# Editing a helical minibinder against a MerR family regulator

Our target is a MerR family transcriptional regulator from Bacillales: MKKNELEQRITEYEIELEQLRGQLAVVAEQEEMRKQFLSSKEIIERVHRHTGRELNMSTIKRWADEGYLGEVIDEKQAFPALRTKQGKKRFLYPKIDAYSFLYEKGYLTPAFDVLDQVWLGRERAMVMDAVLEKGEFHYTVQIESSFEVKKGIKESCLGKEEA

Our starting design is an 87-residue minibinder: EEEEEEEEGEKKIRQMYESLILLQEVRIKLMRKILRALRKILDADDDDDDDIEAAIDRLKRYVRKLRTWKEIFIEQVEEFVKALKKQ

The predicted pose of the binder on its target:
């Protein structure tokens, strides 16, 4: 293979690599934005996991039609780079609106409740309050050893076992 | 320094006192949740039996939480008194 042909091939690969990097960046951005929305299946699974209750798809559709779940989004239109399923039209709902409604109706509960013993990193603590703010539960905890109170702790920072 | 040790001891006692106050706020929240669940059960003209069963389950859970609250409150009062006696 001649030198000029090798150089042309390298250039062609470099152009293709740059295009793939651009596509990867778009996918990563859409994956992050997708986390702010819920599918009907995700809502049903969340409710079942935390309360044991079984919701049907018709219930989710009714709530969406009545405006309780916020702005309805077409998944393929909003997240075209994430094409995870073919052949089905799927709607998404904003997590903030959906979780606020589920919480108001009693279908959503915090993972930890008042007086539960939890771990904040390596510190054993007790839950003193749990509130839903902007679609996420935040906690007030008391450190067991010092009685120090810490507020605004995200659910992801707490565990049932020491980290 | 002796001043720093006295300030840390006073800080811990203040935190214990604030914890006892915060526990009373927890008790009030539990009582409100119990009352809300009872009202839902008593207003049983609702067509949805699942909501009534959920209210009964919440009632049972919060009553158990009140028993836990009592144990924790007594324990923290005892620790607070011990800390005051060491002062």
């Amino acid at each position: 293979m001649k030198k000029n042909e090798l150089e042309q091939r390298i250039t062609e690969y470099e152009i293709e690599l740059e295009q793939l990097r651009g596509q990867l960046a778009v996918v990563a951005e859409q994956e992050e934005m997708r986390k702010q929305f819920l599918s009907s299946k995700e809502i049903i699974e969340r409710v079942h996991r935390h309360t044991g209750r079984e919701l049907n798809m018709s219930t989710i559709k009714r709530w969406a039609d009545e405006g309780y779940l916020g702005e309805v989004i077409d998944e393929k239109q909003a997240f075209p780079a994430l094409r995870t399923k073919q052949g089905k039209k799927r709607f998404l709902y904003p997590k903030i609106d959906a979780y606020s409604f589920l919480y108001e109706k009693g279908y959503l509960t915090p993972a930890f409740d008042v007086l539960d013993q939890v771990w904040l990193g390596r510190e054993r603590a007790m839950v003193m309050d749990a509130v839903l703010e902007k679609g996420e539960f935040h906690y007030t905890v008391q450190i067991e050893s010092s009685f120090e109170v810490k507020k605004g702790i995200k659910e992801s920072c707490l565990g049932k076992e020491e980290a | 320094e002796e001043e720093e040790e006295e300030e840390e001891g006073e800080k811990k006692i203040r935190q214990m006192y604030e914890s006892l106050i915060l526990l009373q706020e927890v008790r009030i929240k539990l009582m409100r949740k119990i009352l809300r669940a009872l009202r839902k059960i008593l207003d049983a003209d609702d067509d949805d039996d699942d909501d009534i069963e959920a209210a009964i389950d919440r009632l049972k859970r919060y009553v158990r939480k009140l028993r836990t609250w009592k144990e924790i409150f007594i324990e923290q009062v005892e620790e607070f008194v011990k800390a005051l006696k060491k002062q």

Let's look at the site. The target offers a hydrophobic patch made of Val114, Leu115, Met126, Met128, Phe147 and Val149, accompanied by polar Gln142 and acidic Asp113, Asp116 and Asp129. Two binder helices lie against this surface, and the second also reaches target Arg53, in a loop.

All structures and binding effects here are computed estimates that no experiment has tested. We compare each candidate with the parent sequence, meaning the best design so far.

## M16Y, D51W and Q76P

Binder Met16, on the first helix, and Gln76, on the second, both rest against target Phe147. The glutamine also hydrogen-bonds to target Gln142, while binder Asp51 grazes target Arg53.

This candidate is predicted to bind far worse, with no reliable placement. Proline could well disrupt the second helix, but we cannot separate the edits.

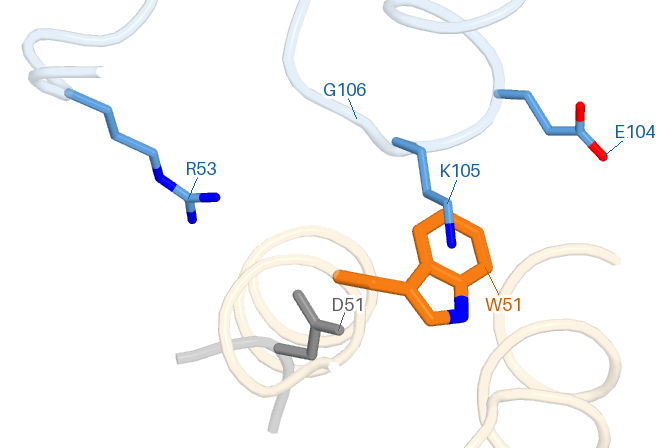
D51W is shown with target Arg53, Glu104, Lys105 and Gly106, with the old side chain gray, the new one orange and the target's residues blue. Only one of the repeated predictions is pictured each time, with dashes for its possible hydrogen bonds; some don't hold up in repeat predictions, and the text doesn't count them.

## K65M

Lys65, on the binder's second helix, touches target Asp113, hydrogen-bonds to the backbone of Val114 and forms a salt bridge with Asp116.

The edit is predicted to be harmful. Methionine leans on target Val114 but loses the polar bonds. New links from binder Lys12 to target Ser145 and binder Asp51 to target Lys105 apparently cannot compensate.

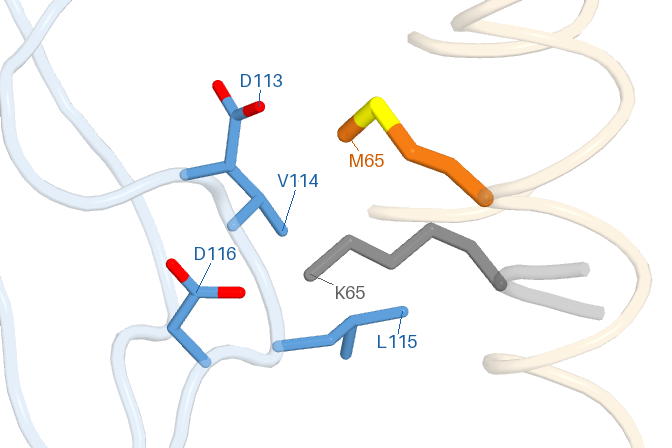
K65M appears beside target Asp113, Val114, Leu115 and Asp116.

## L22Y, V26W and I72W

These binder positions meet the target's hydrophobic patch: Leu22 at Met128 and Val149, Val26 at Val114, Leu115 and Met128, and Ile72 at Leu115 and Met126.

We expect a much weaker binder, and the model finds no convincing arrangement. The aromatic rings probably crowd this surface, though any one edit could be responsible.

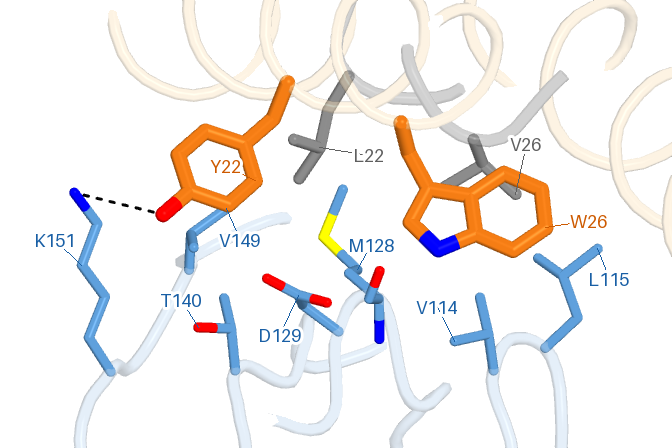
V26W and L22Y are shown with target residues including Val114, Leu115, Met128 and Val149.

## D50M

Asp50, early in the binder's second helix, makes a backbone hydrogen bond with target Arg53.

Methionine is predicted to be harmless, but brings no gain and is not kept. It lies against that arginine, perhaps trading one modest contact for another.

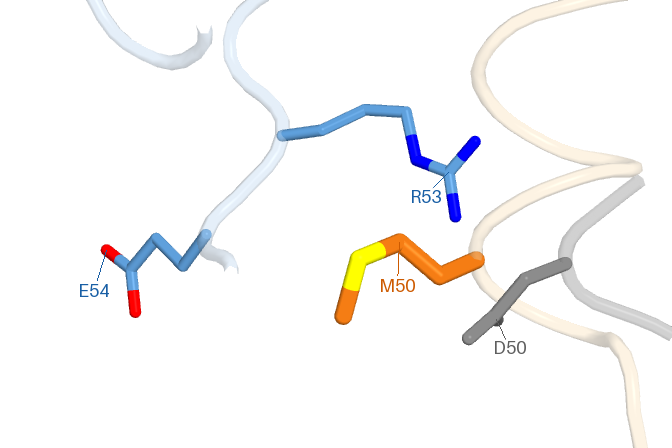
D50M appears with target Arg53 and Glu54.

## K29R

On the binder's first helix, Lys29 pairs its charge with target Asp129.

Predicted binding stays about the same, so lysine remains. Arginine preserves the salt bridge, presses against the aspartate and hydrogen-bonds to the backbone of target Met128. Either positive side chain seems adequate.

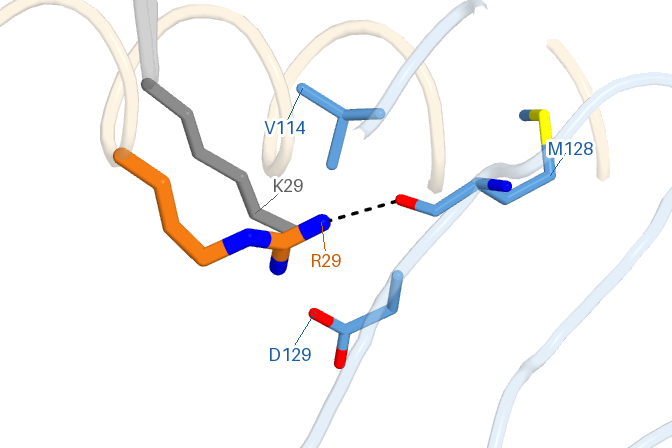
K29R is drawn with target Val114, Met128 and Asp129.

## K65E

We return to binder Lys65, which contacts target Asp113, Val114 and Asp116.

Glutamate is predicted to be very harmful, leaving no dependable pose. The likely reason is repulsion from the target's aspartates, added to the loss of the lysine's bonds.

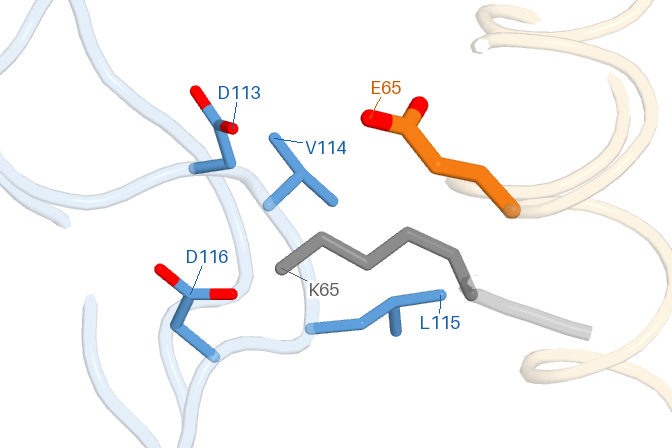
K65E appears beside target Asp113, Val114, Leu115 and Asp116.

## S19E

Ser19, on the binder's first helix, hydrogen-bonds to target Gln142.

This candidate is expected to be a far weaker binder. Its placement is too uncertain to read contacts, but a longer, charged side chain may not fit where the small hydroxyl sits.

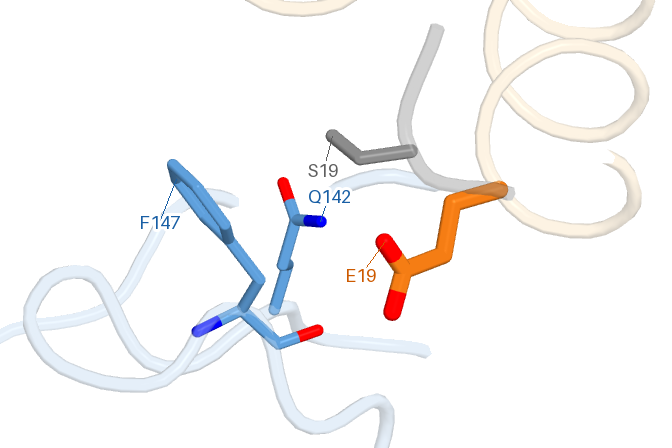
S19E is shown with target Gln142 and Phe147.

## L30W

Further along that helix, binder Leu30 rests on target Val114.

With tryptophan, the design is predicted to bind worse, and no trustworthy pose emerges. The large ring may need more room than this spot offers.

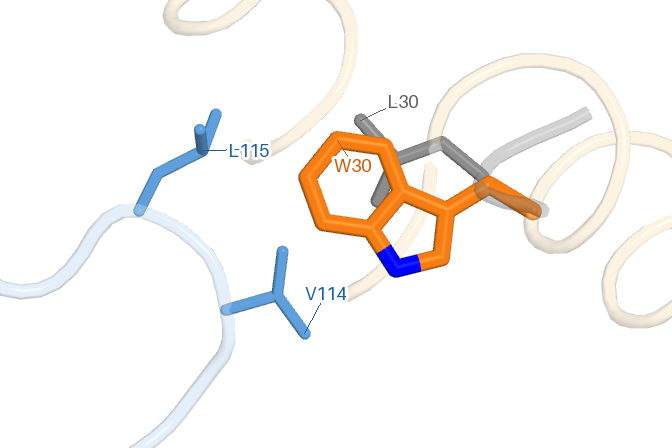
L30W appears with target Val114 and Leu115.

## Q15L, S19D and K65R

Binder Gln15 touches target Phe147, binder Ser19 bonds to target Gln142, and binder Lys65 engages target Asp113, Val114 and Asp116.

Together, these edits are predicted to be very harmful, and the binder cannot be placed reliably. After S19E, we might suspect another acid at that position, although this candidate doesn't isolate it. Our parent sequence is still the starting design.

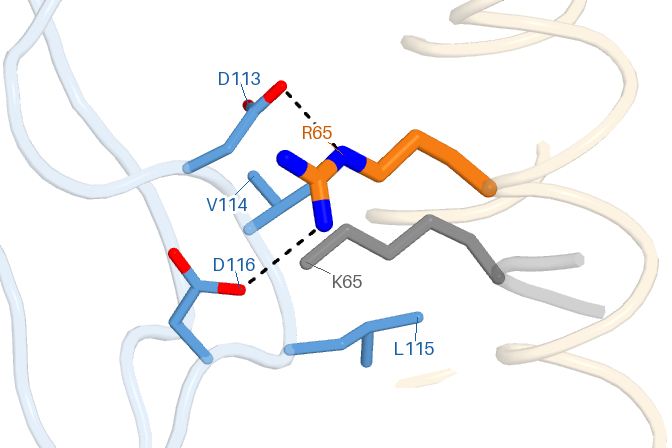
K65R is drawn with target Asp113, Val114, Leu115 and Asp116.

## Q15A, R36K and A54V

On the binder's first helix, Gln15 touches target Phe147 and Arg36 has no consistent partner. On the second, Ala54 just brushes target Arg53.

This candidate is predicted to bind better and becomes the parent sequence. Binder Ala15 still meets target Phe147, binder Lys36 forms a salt bridge with target Glu104, and binder Val54 nestles against target Arg53, Gly106 and Tyr107.

Elsewhere, binder Lys40, Asp51 and Glu53 gain polar links to target Glu104, Lys105 and Arg53, respectively, while binder Gln76 loses its hydrogen bond. A broader interface plausibly explains the gain, but the credit belongs to the edits as a group.

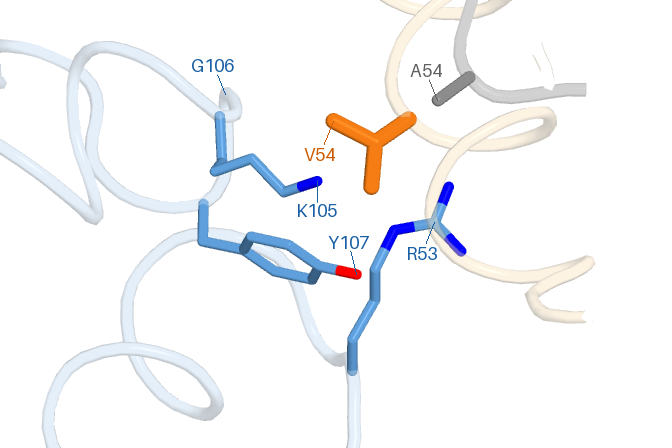
A54V is shown with target Arg53, Lys105, Gly106 and Tyr107.

## T68L

Thr68, on the binder's second helix, sits against target Leu115.

The edit is predicted to be harmless, with no advantage, so we keep threonine. Leucine touches the same partner, suggesting that extra hydrophobic bulk finds little more to cover.

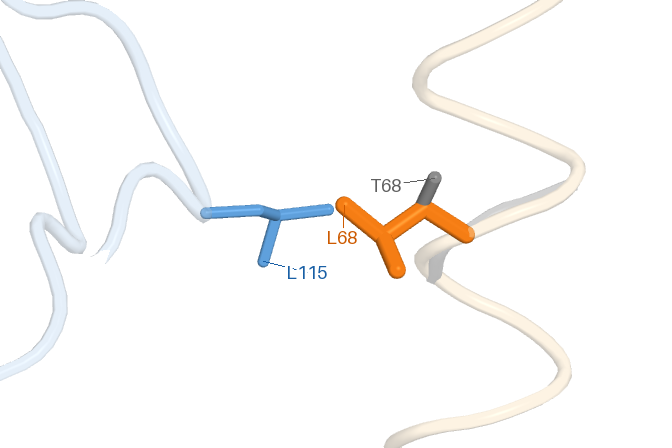
T68L appears beside target Leu115.

## L30I

We come back to binder Leu30 and its contact with target Val114.

This time we expect a stronger binder, and the edit joins the parent sequence. Isoleucine keeps the same partner. Meanwhile, binder Tyr62 gains packing and a hydrogen bond with target Asp113, binder Asp50 meets target Tyr107, and binder Arg58 leaves target Gly106. Unlike tryptophan, isoleucine changes shape without adding volume, which may let the helices settle more favorably.

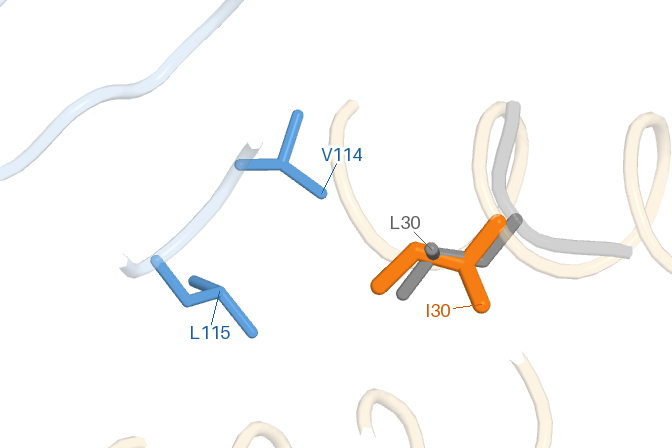
L30I is drawn with target Val114 and Leu115.

## M16V

Binder Met16 lies against the ring of target Phe147.

With valine, the candidate is predicted to bind about as well, and the parent sequence stands. The ring contact survives, so a shorter hydrophobic side chain seems sufficient.

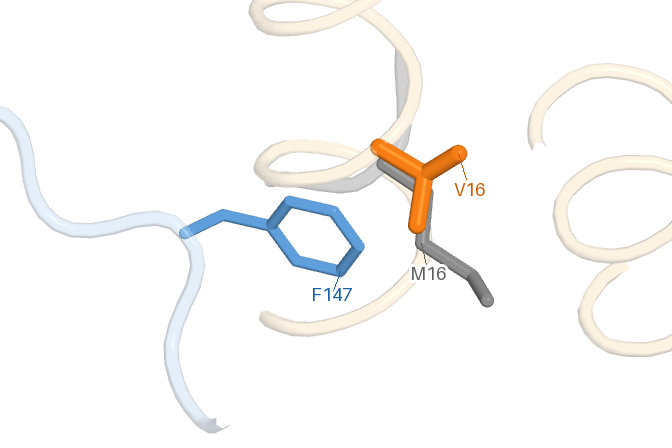
M16V appears beside target Phe147.

## K12Y

One helical turn earlier, binder Lys12 also touches target Phe147.

Tyrosine is predicted to be harmless and is not carried forward. It maintains that contact. Elsewhere, binder Asp48 gains links to target Trp63 and Lys105, and binder Asp49 to target Thr59, while binder Asp50 loses target Tyr107. These shifts may roughly cancel.

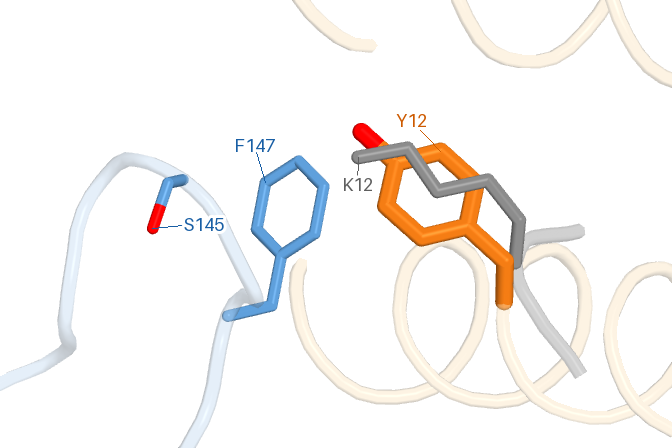
K12Y is shown with target Ser145 and Phe147.

## K29A, E53L and K65R

Binder Lys29, Glu53 and Lys65 form salt bridges with target Asp129, Arg53 and Asp116, respectively. Lys65 also touches and hydrogen-bonds to target Val114.

The combination is expected to be a weaker binder. In the binder, Ala29 has no lasting contact and Leu53 only skims target Arg53, though Arg65 retains the salt bridge and hydrogen bond. Binder Asp50 and Arg58 also lose their links to target Tyr107 and Glu104. The missing charge pairs are a plausible cause, but no single edit can be blamed.

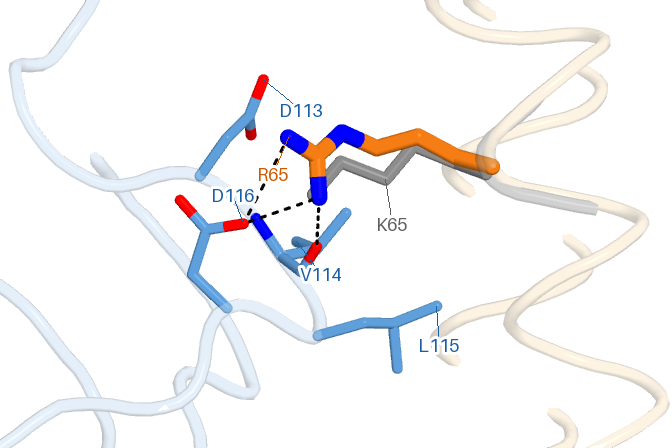
K65R appears with target Asp113, Val114, Leu115 and Asp116.

## D50T

In the current parent sequence, binder Asp50 rests against target Tyr107.

Threonine is predicted to be harmful and is dropped. It finds no stable partner, and other binder contacts lapse: Asp48 with target Arg62, Arg58 with target Glu104, and the packing of Lys65 against target Val114. Methionine is tolerated here in the starting design, so the cause may be threonine's branched shape or the changed surroundings, rather than charge alone.

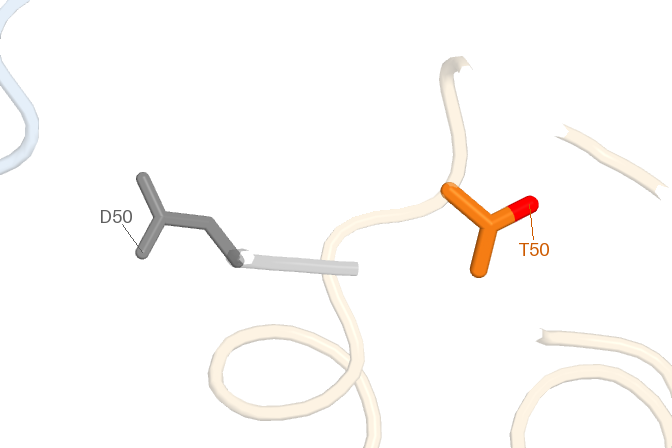
D50T is shown with the old binder overlaid on the new pose and no target residue near enough to draw.

## The design with Q15A, L30I, R36K and A54V

Our best design overall is: EEEEEEEEGEKKIRAMYESLILLQEVRIKIMRKILKALRKILDADDDDDDDIEVAIDRLKRYVRKLRTWKEIFIEQVEEFVKALKKQ

It is predicted to bind far better than the starting design, and its interface is modeled with confidence.

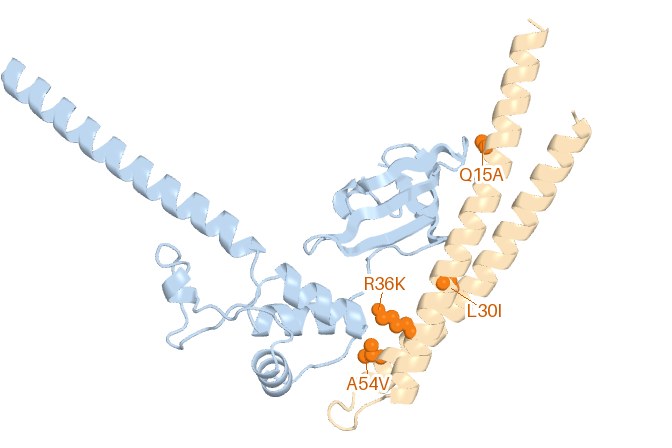
The whole final complex shows the target in pale blue, the binder in pale orange and the Q15A, L30I, R36K and A54V side chains as orange spheres.

## What this target wants

The predictions favor a hydrophobic center, with aliphatic binder residues at 22, 23, 26, 30 and 72, joined by Trp69, covering target Val114, Leu115, Met126 and Met128. Isoleucine is preferred at 30, while methionine or valine at 16 serves target Phe147.

Around that center, they favor matched polar partners: a small serine at binder position 19 for target Gln142, lysine or arginine at 29 for target Asp129, and lysine at 65 for target Asp116. They also favor extending toward target Arg53 and Glu104 through Tyr107, where binder Lys36, Val54 and nearby charged residues sit, though that evidence comes from combined edits.

They argue against acids at binder positions 19 and 65, methionine at 65, tryptophan at 30 and threonine at 50. More tentatively, they discourage crowding the center with aromatic rings, putting proline in a contacting helix and stripping away the surrounding salt bridges.